# A helical minibinder for a Streptomyces helix-turn-helix protein

The surface this binder covers has two main parts. One is a helix near the target's N-terminus, displaying leucines, an isoleucine and a tryptophan beside charged residues. The other is a later helix and the proline-rich loop that follows it. The target is a helix-turn-helix type 11 domain protein from Streptomyces, possibly represented here by a single domain.

Target sequence: MELTDVWEELRRNIDDAPAHLRVVVRVRSSVLGRFLRLHQADLAGPPPAGARGEGDSEWVELELRFRELGAARPLLAFGTRVEVVSPPELREELAGVATDIAALYRT

Starting binder, 69 residues: NNFSKADKRELKRFAEKDFDKAKRKARRALKKVLAAPKISKNKLNLIYYYLQWAEPRYKKLLAAIDALQ

Structure prediction before any mutation:
């Protein structure tokens, strides 16, 4: 077995850890700094190499990794400035929680 | 899979090259951001957090290499 094959396997095992929930979000440029500070440990890989980050973009797309759906609920703290793009299950969960919260405060 | 000390040293050289590539990419990106007529906060944040992702990843790779039997 060649060492280059061993290296590629080691790299894949760390970069593509399959046990976690993979989440794609888009983050408003205005909160990107705060978002990155709070979610540094959740980043799943390198941010896209600036292709969508051309200066004036309102949104920056990021990939995150969480242990489970519940761990991603804190994304709601950013209100409408962070949107989960995928997976659909997380979008549905956050929509449900947001609906319940809105109902709680409607009087 | 019996990996010698020499095998592990070579695997660590691959990991070092991988991390060095990430650092060079970040330095090149930073140079471009600082040379622009207007410095983009978003691009600086992305460069900083790219490195904050890359260094722990490098350390995990080193640990995985050390753990080979």
């Amino acid at each position: 077995m060649e060492l280059t094959d061993v290296w590629e396997e080691l790299r894949r095992n760390i970069d593509d850890a399959p046990a976690h929930l993979r989440v794609v979000v888009r983050v408003r440029s205005s909160v990107l700094g705060r978002f990155l500070r709070l979610h540094q440990a959740d980043l799943a890989g390198p941010p896209p190499a600036g292709a969508r980050g051309e200066g004036d973009s309102e949104w920056v797309e990021l990939e995150l990794r969480f242990r489970e759906l519940g761990a991603a609920r804190p994304l709601l703290a950013f209100g409408t400035r962070v949107e989960v793009v995928s997976p659909p299950e997380l979008r549905e969960e956050l929509a449900g929680v947001a609906t319940d919260i809105a109902a709680l405060y409607r009087t | 899979n019996n990996f010698s000390k020499a095998d592990k040293r070579e695997l660590k050289r691959f990991a070092e090259k991988d991390f060095d590539k990430a650092k060079r990419k970040a330095r090149r990106a930073l140079k471009k951001v600082l040379a622009a007529p207007k410095i983009s906060k978003n691009k600086l944040n992305l460069i900083y957090y790219y490195l904050q992702w890359a260094e722990p990843r490098y350390k995990k790779l080193l640990a995985a290499i050390d753990a080979l039997q």

All structures and binding changes described here are computed, and none is measured.

The binder's first helix lies along target L3, T4, V6 and W7. Its second helix reaches from target S29 and L32, past Q40 and the loop, to I14 and D15. Each mutant is made from the running best, initially the starting binder, and compared with it. Mutated positions always belong to the binder.

## Y to N at position 49

Binding to the target, given Y to N at position 49, is predicted to drop. The tyrosine, in the second helix, rests against target L36, R37 and Q40 and hydrogen-bonds to the R37 backbone. Asparagine keeps only L36, probably because it is too short to span this patch. The mutation is set aside.

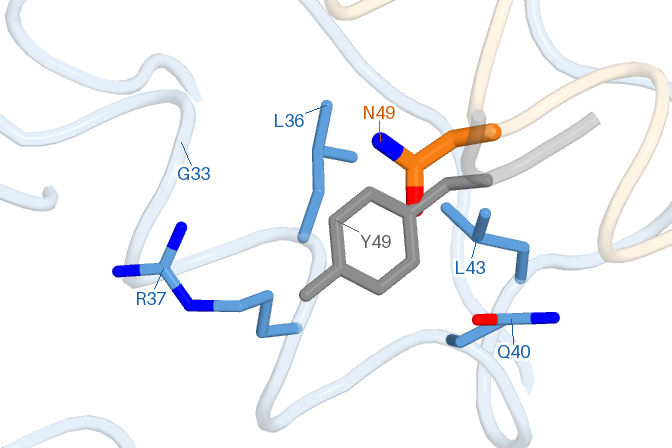
Y to N at position 49 near target L36, R37 and Q40, with the old side chain gray, the new one orange and target residues blue. Here and below, any dashes link polar atoms that lie close in one sampled model; the text follows the consensus of the predictions, so the two can differ.

## W to F at position 53 and A to V at position 64

This second-helix double mutant is thought to leave the binder less able to bind. Phenylalanine meets target G45 and P46 as tryptophan does, while valine only grazes target L10 and I14. Binder K60 gains target I14, and binder N42 loses target L32. These small shifts do not clearly explain the decline, and neither mutation is kept.

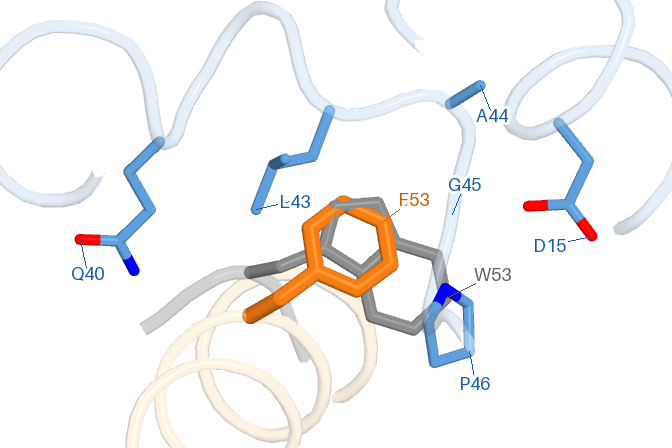
W to F at position 53 beside target G45 and P46.

## Q to L at position 52 and L to W at position 61

Against the running best, this pair in the second helix likely loses on binding. Leucine 52 turns a faint contact with target Q40 into packing against L36 and Q40. Tryptophan 61 keeps target W7 and I14 but exchanges L10 for R11. Contacts shift elsewhere too, with binder D18 leaving target W7. The bulky ring may fit poorly, although either mutation could be responsible. Both are discarded.

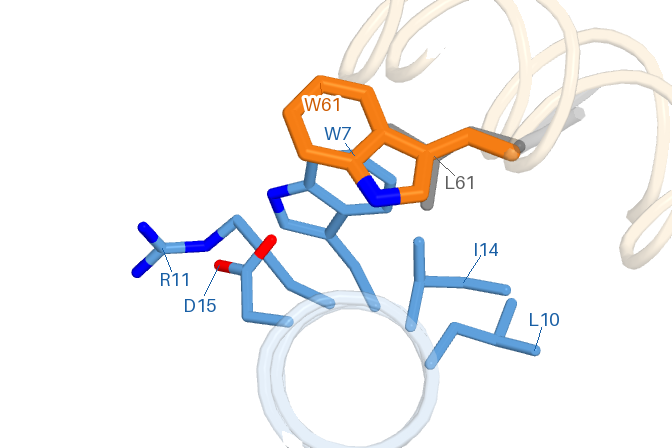
L to W at position 61 among target W7, L10, R11 and I14.

## A to K at position 35 and R to Y at position 57

The mutant shows poorer predicted binding. Position 35, in the first helix, has no stable target contact with either residue. Binder R57, in the second, forms a salt bridge with target D15 despite the nearby positive charge of target R11. Tyrosine contacts I14 and hydrogen-bonds to D15, but a neutral group may be a poor substitute for the charge pair. The running best stands.

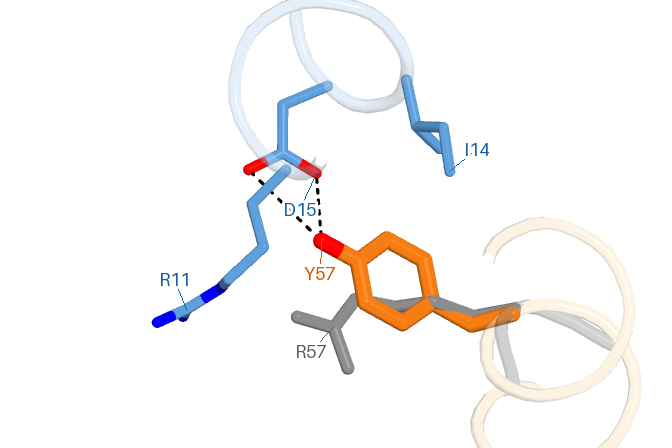
R to Y at position 57 near target R11, I14 and D15.

## K to R at position 25 and R to L at position 57

With these mutations, predicted binding drops sharply. The complex cannot be modelled reliably, so the new contacts are unknown. K25, in the first helix, has no lasting target contact and its replacement keeps the charge. Suspicion therefore falls on leucine 57, which cannot pair with target D15, but its effect is not isolated. Neither is retained.

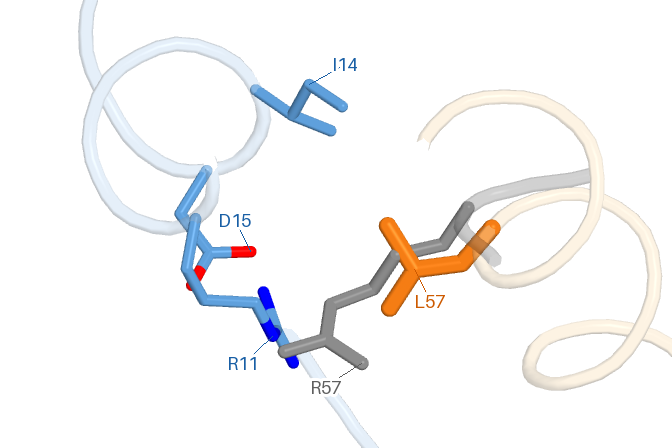
R to L at position 57 near target R11, I14 and D15.

## D to F at position 18 and L to F at position 68

These two phenylalanines are thought to leave the binder far less able to bind. In the running best, D18 in the first helix touches target W7, and L68 in the terminal loop touches target L10. The mutant yields no dependable bound structure, so contacts cannot explain the result. Both are rejected.

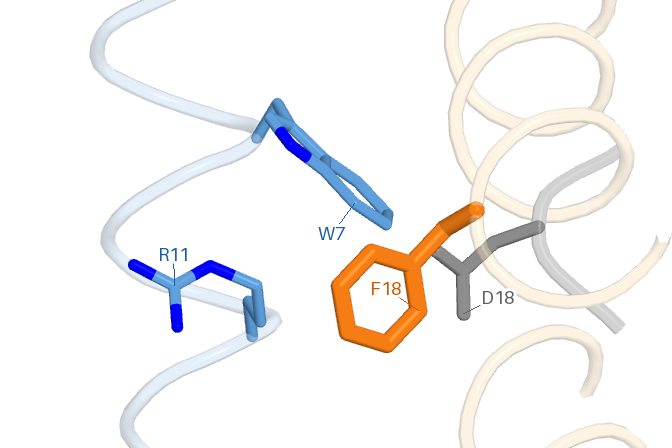
D to F at position 18 beside target W7 and R11.

## L to A at position 46

Against the running best, L to A at position 46 likely loses on binding. This second-helix leucine makes hydrophobic contact with target L32 and V60, which alanine cannot reach. Binder N42 also loses its hydrogen bond to target S29, and binder Y49 leaves target Q40. Leucine appears to steady this end of the interface, and it stays.

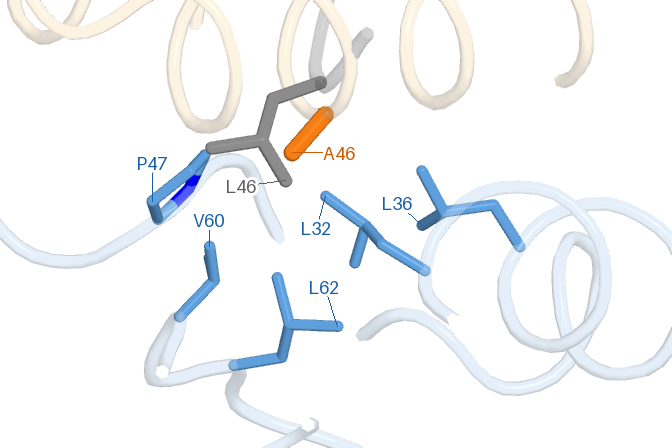
L to A at position 46 near target L32 and V60.

## P to R at position 56

The P to R mutant shows better predicted binding. Proline, within the second helix, makes no sustained target contact. Arginine lies against target Q40 and hydrogen-bonds to both its side chain and its backbone, as suits a long residue rich in donors. Removing proline may also make the helix more regular. This mutant becomes the running best.

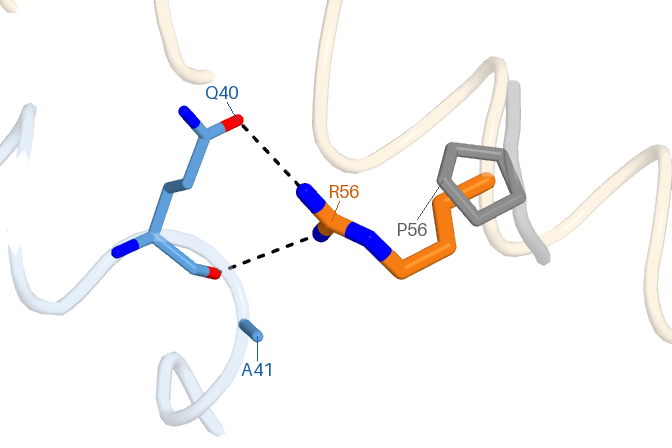
P to R at position 56 beside target Q40 and A41.

## K to R at position 38

Predicted binding, given K to R at position 38, stays about level. The position lies in the loop between the binder's helices, where neither residue holds a contact with the target. The charge is conserved too, so little change is reasonable. Lysine is retained.

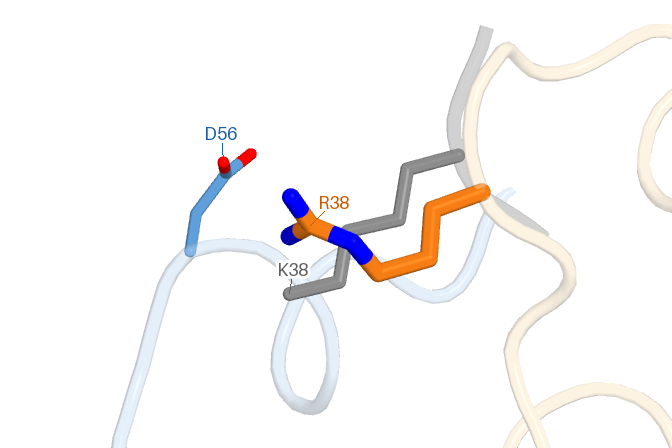
K to R at position 38, shown with target D56.

## L to K at position 46

L to K at position 46 is thought to leave the binder much less able to bind. In the running best, leucine touches target L32 and P47, whereas lysine keeps only L32. Placing a charge on this nonpolar patch is probably costly. Together with the alanine mutant, this suggests a need for both reach and hydrophobicity. Leucine stays.

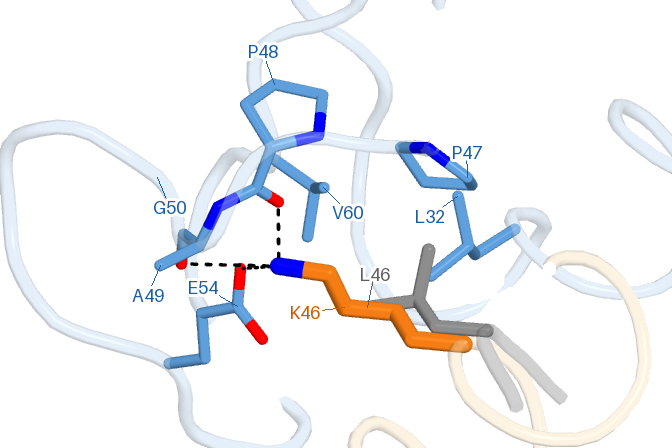
L to K at position 46 near target L32 and P47.

## L to P at position 11 and K to F at position 60

Against the running best, this pair likely loses heavily on binding. Binder L11 nestles among target L3, V6 and W7, and binder K60, in the second helix, touches target I14. No trustworthy complex emerges for the mutant. Proline would remove a hydrophobic anchor and could distort the first helix, though phenylalanine may contribute. Neither goes forward.

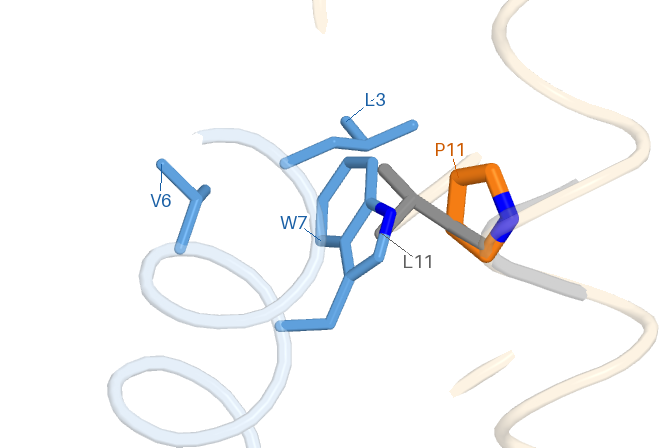
L to P at position 11 facing target L3, V6 and W7.

## A to M at position 15 and Q to H at position 52

The mutant shows essentially unchanged predicted binding. Methionine, in the first helix, touches target W7 just as alanine does. Histidine strengthens the faint contact with target Q40 and hydrogen-bonds to it, but binder R56 loses its bond to that side chain. One partner may simply replace another. The running best is kept.

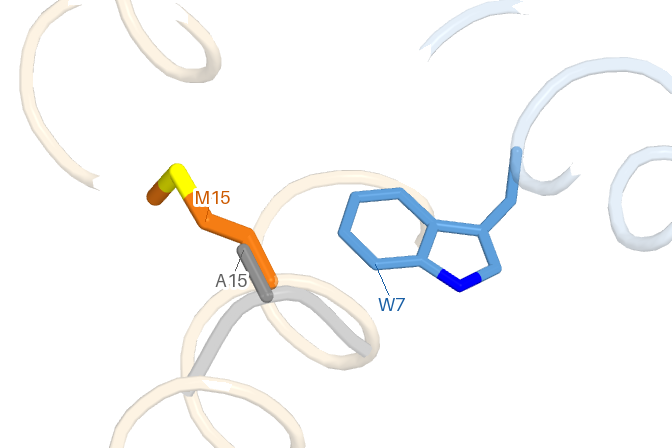
A to M at position 15 beside target W7.

## Y to L at position 49 and R to Y at position 57

Binding, given these mutations, is predicted to fall steeply. Leucine keeps target L36 and Q40 but loses R37, and tyrosine 57 again trades the salt bridge to target D15 for a hydrogen bond and contact with I14. Binder R56 also loses its hydrogen bonds to target Q40. Several anchors seem to weaken together, and both mutations are dropped.

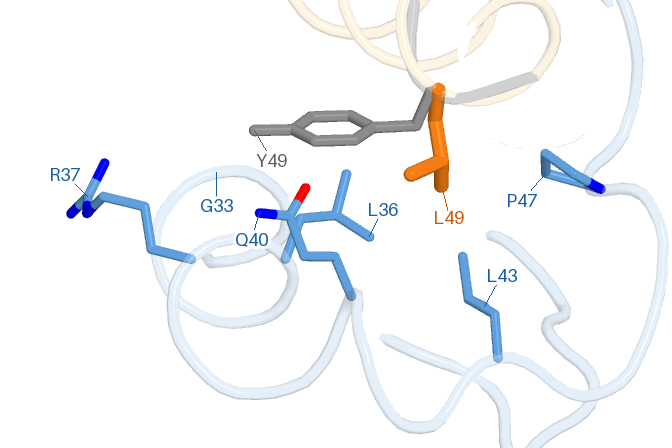
Y to L at position 49 near target L36, R37 and Q40.

## D to E at position 18 and Y to S at position 50

This pair is thought to leave the binder better able to bind. Glutamate preserves the contact with target W7. Serine, in the second helix, keeps target P47 but gives up P46. Binder W53 now reaches target A44 and hydrogen-bonds to the backbone of target L43, while binder F14 loses target L3 and binder L61 loses target L10. The smaller serine may let tryptophan settle against the loop, but neither mutation is tested alone. Both enter the running best.

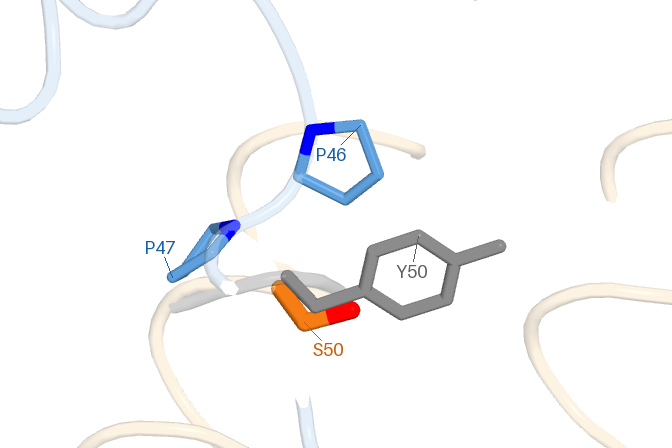
Y to S at position 50 beside target P46 and P47.

## Q to I at position 52 and K to F at position 60

Against the running best, this mutant likely loses on binding. Isoleucine contacts target Q40 more fully, and phenylalanine keeps target I14 while removing a positive charge near target R65. Binder R56 gains backbone hydrogen bonds to target A41 and L43 but loses the Q40 side-chain bond. Binder N42 and W53 lose their bonds to the target backbone. The losses apparently outweigh the gains, and neither mutation is kept.

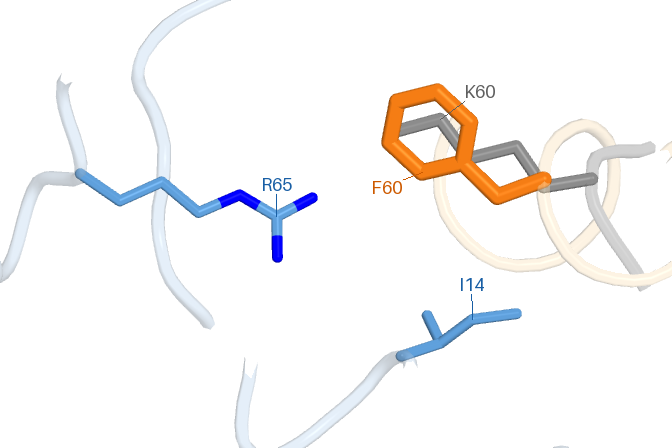
K to F at position 60 near target I14 and R65.

## D to V at position 7 and W to L at position 53

The mutant shows much poorer predicted binding. Valine, in the first helix, only brushes target L3, which aspartate contacts firmly. Leucine keeps target L43 and G45 but loses A44 and P46, and its side chain has no donor for the L43 backbone. Binder F3, S50 and R56 also lose contacts. Reduced coverage of the loop is a plausible cause, though valine may share the blame. Both are discarded.

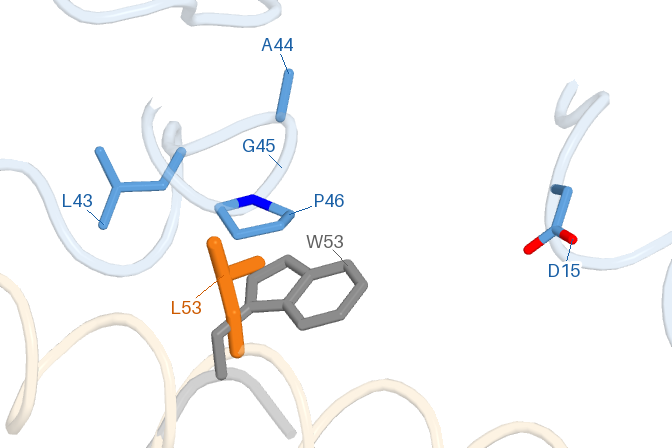
W to L at position 53 against target L43, A44, G45 and P46.

## What the target wants from a binder

The best design carries D to E at position 18, Y to S at position 50 and P to R at position 56. Its interface is modelled with confidence, and it is predicted to bind far better than the starting binder.

Final sequence: NNFSKADKRELKRFAEKEFDKAKRKARRALKKVLAAPKISKNKLNLIYYSLQWAERRYKKLLAAIDALQ

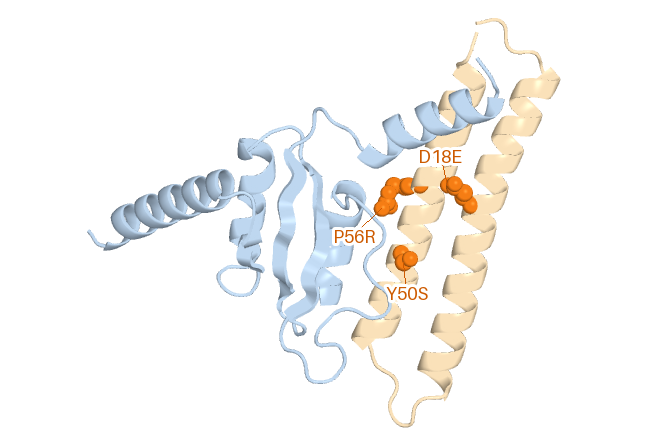
The final complex, with the target pale blue, the binder pale orange and side chains that differ from the start as orange spheres.

The modelled interface covers the target's N-terminal helix with nonpolar side chains, notably binder F3, L11, F14, L61 and L68. Along the binder's second helix, the predictions favor leucine at 46 against target L32, tyrosine at 49 across target L36, R37 and Q40, and arginine at 56 to hydrogen-bond with Q40. Paired mutations give less direct support for tryptophan at 53 against the target loop, arginine at 57 opposite target D15, and a small serine at 50 together with glutamate at 18.

The predictions disfavor shrinking or charging position 46, shortening position 49 and placing proline within the helices. They also give no support to adding hydrophobic bulk freely, since the pairs that put larger aromatic rings at 18, 60, 61 or 68 all fare worse.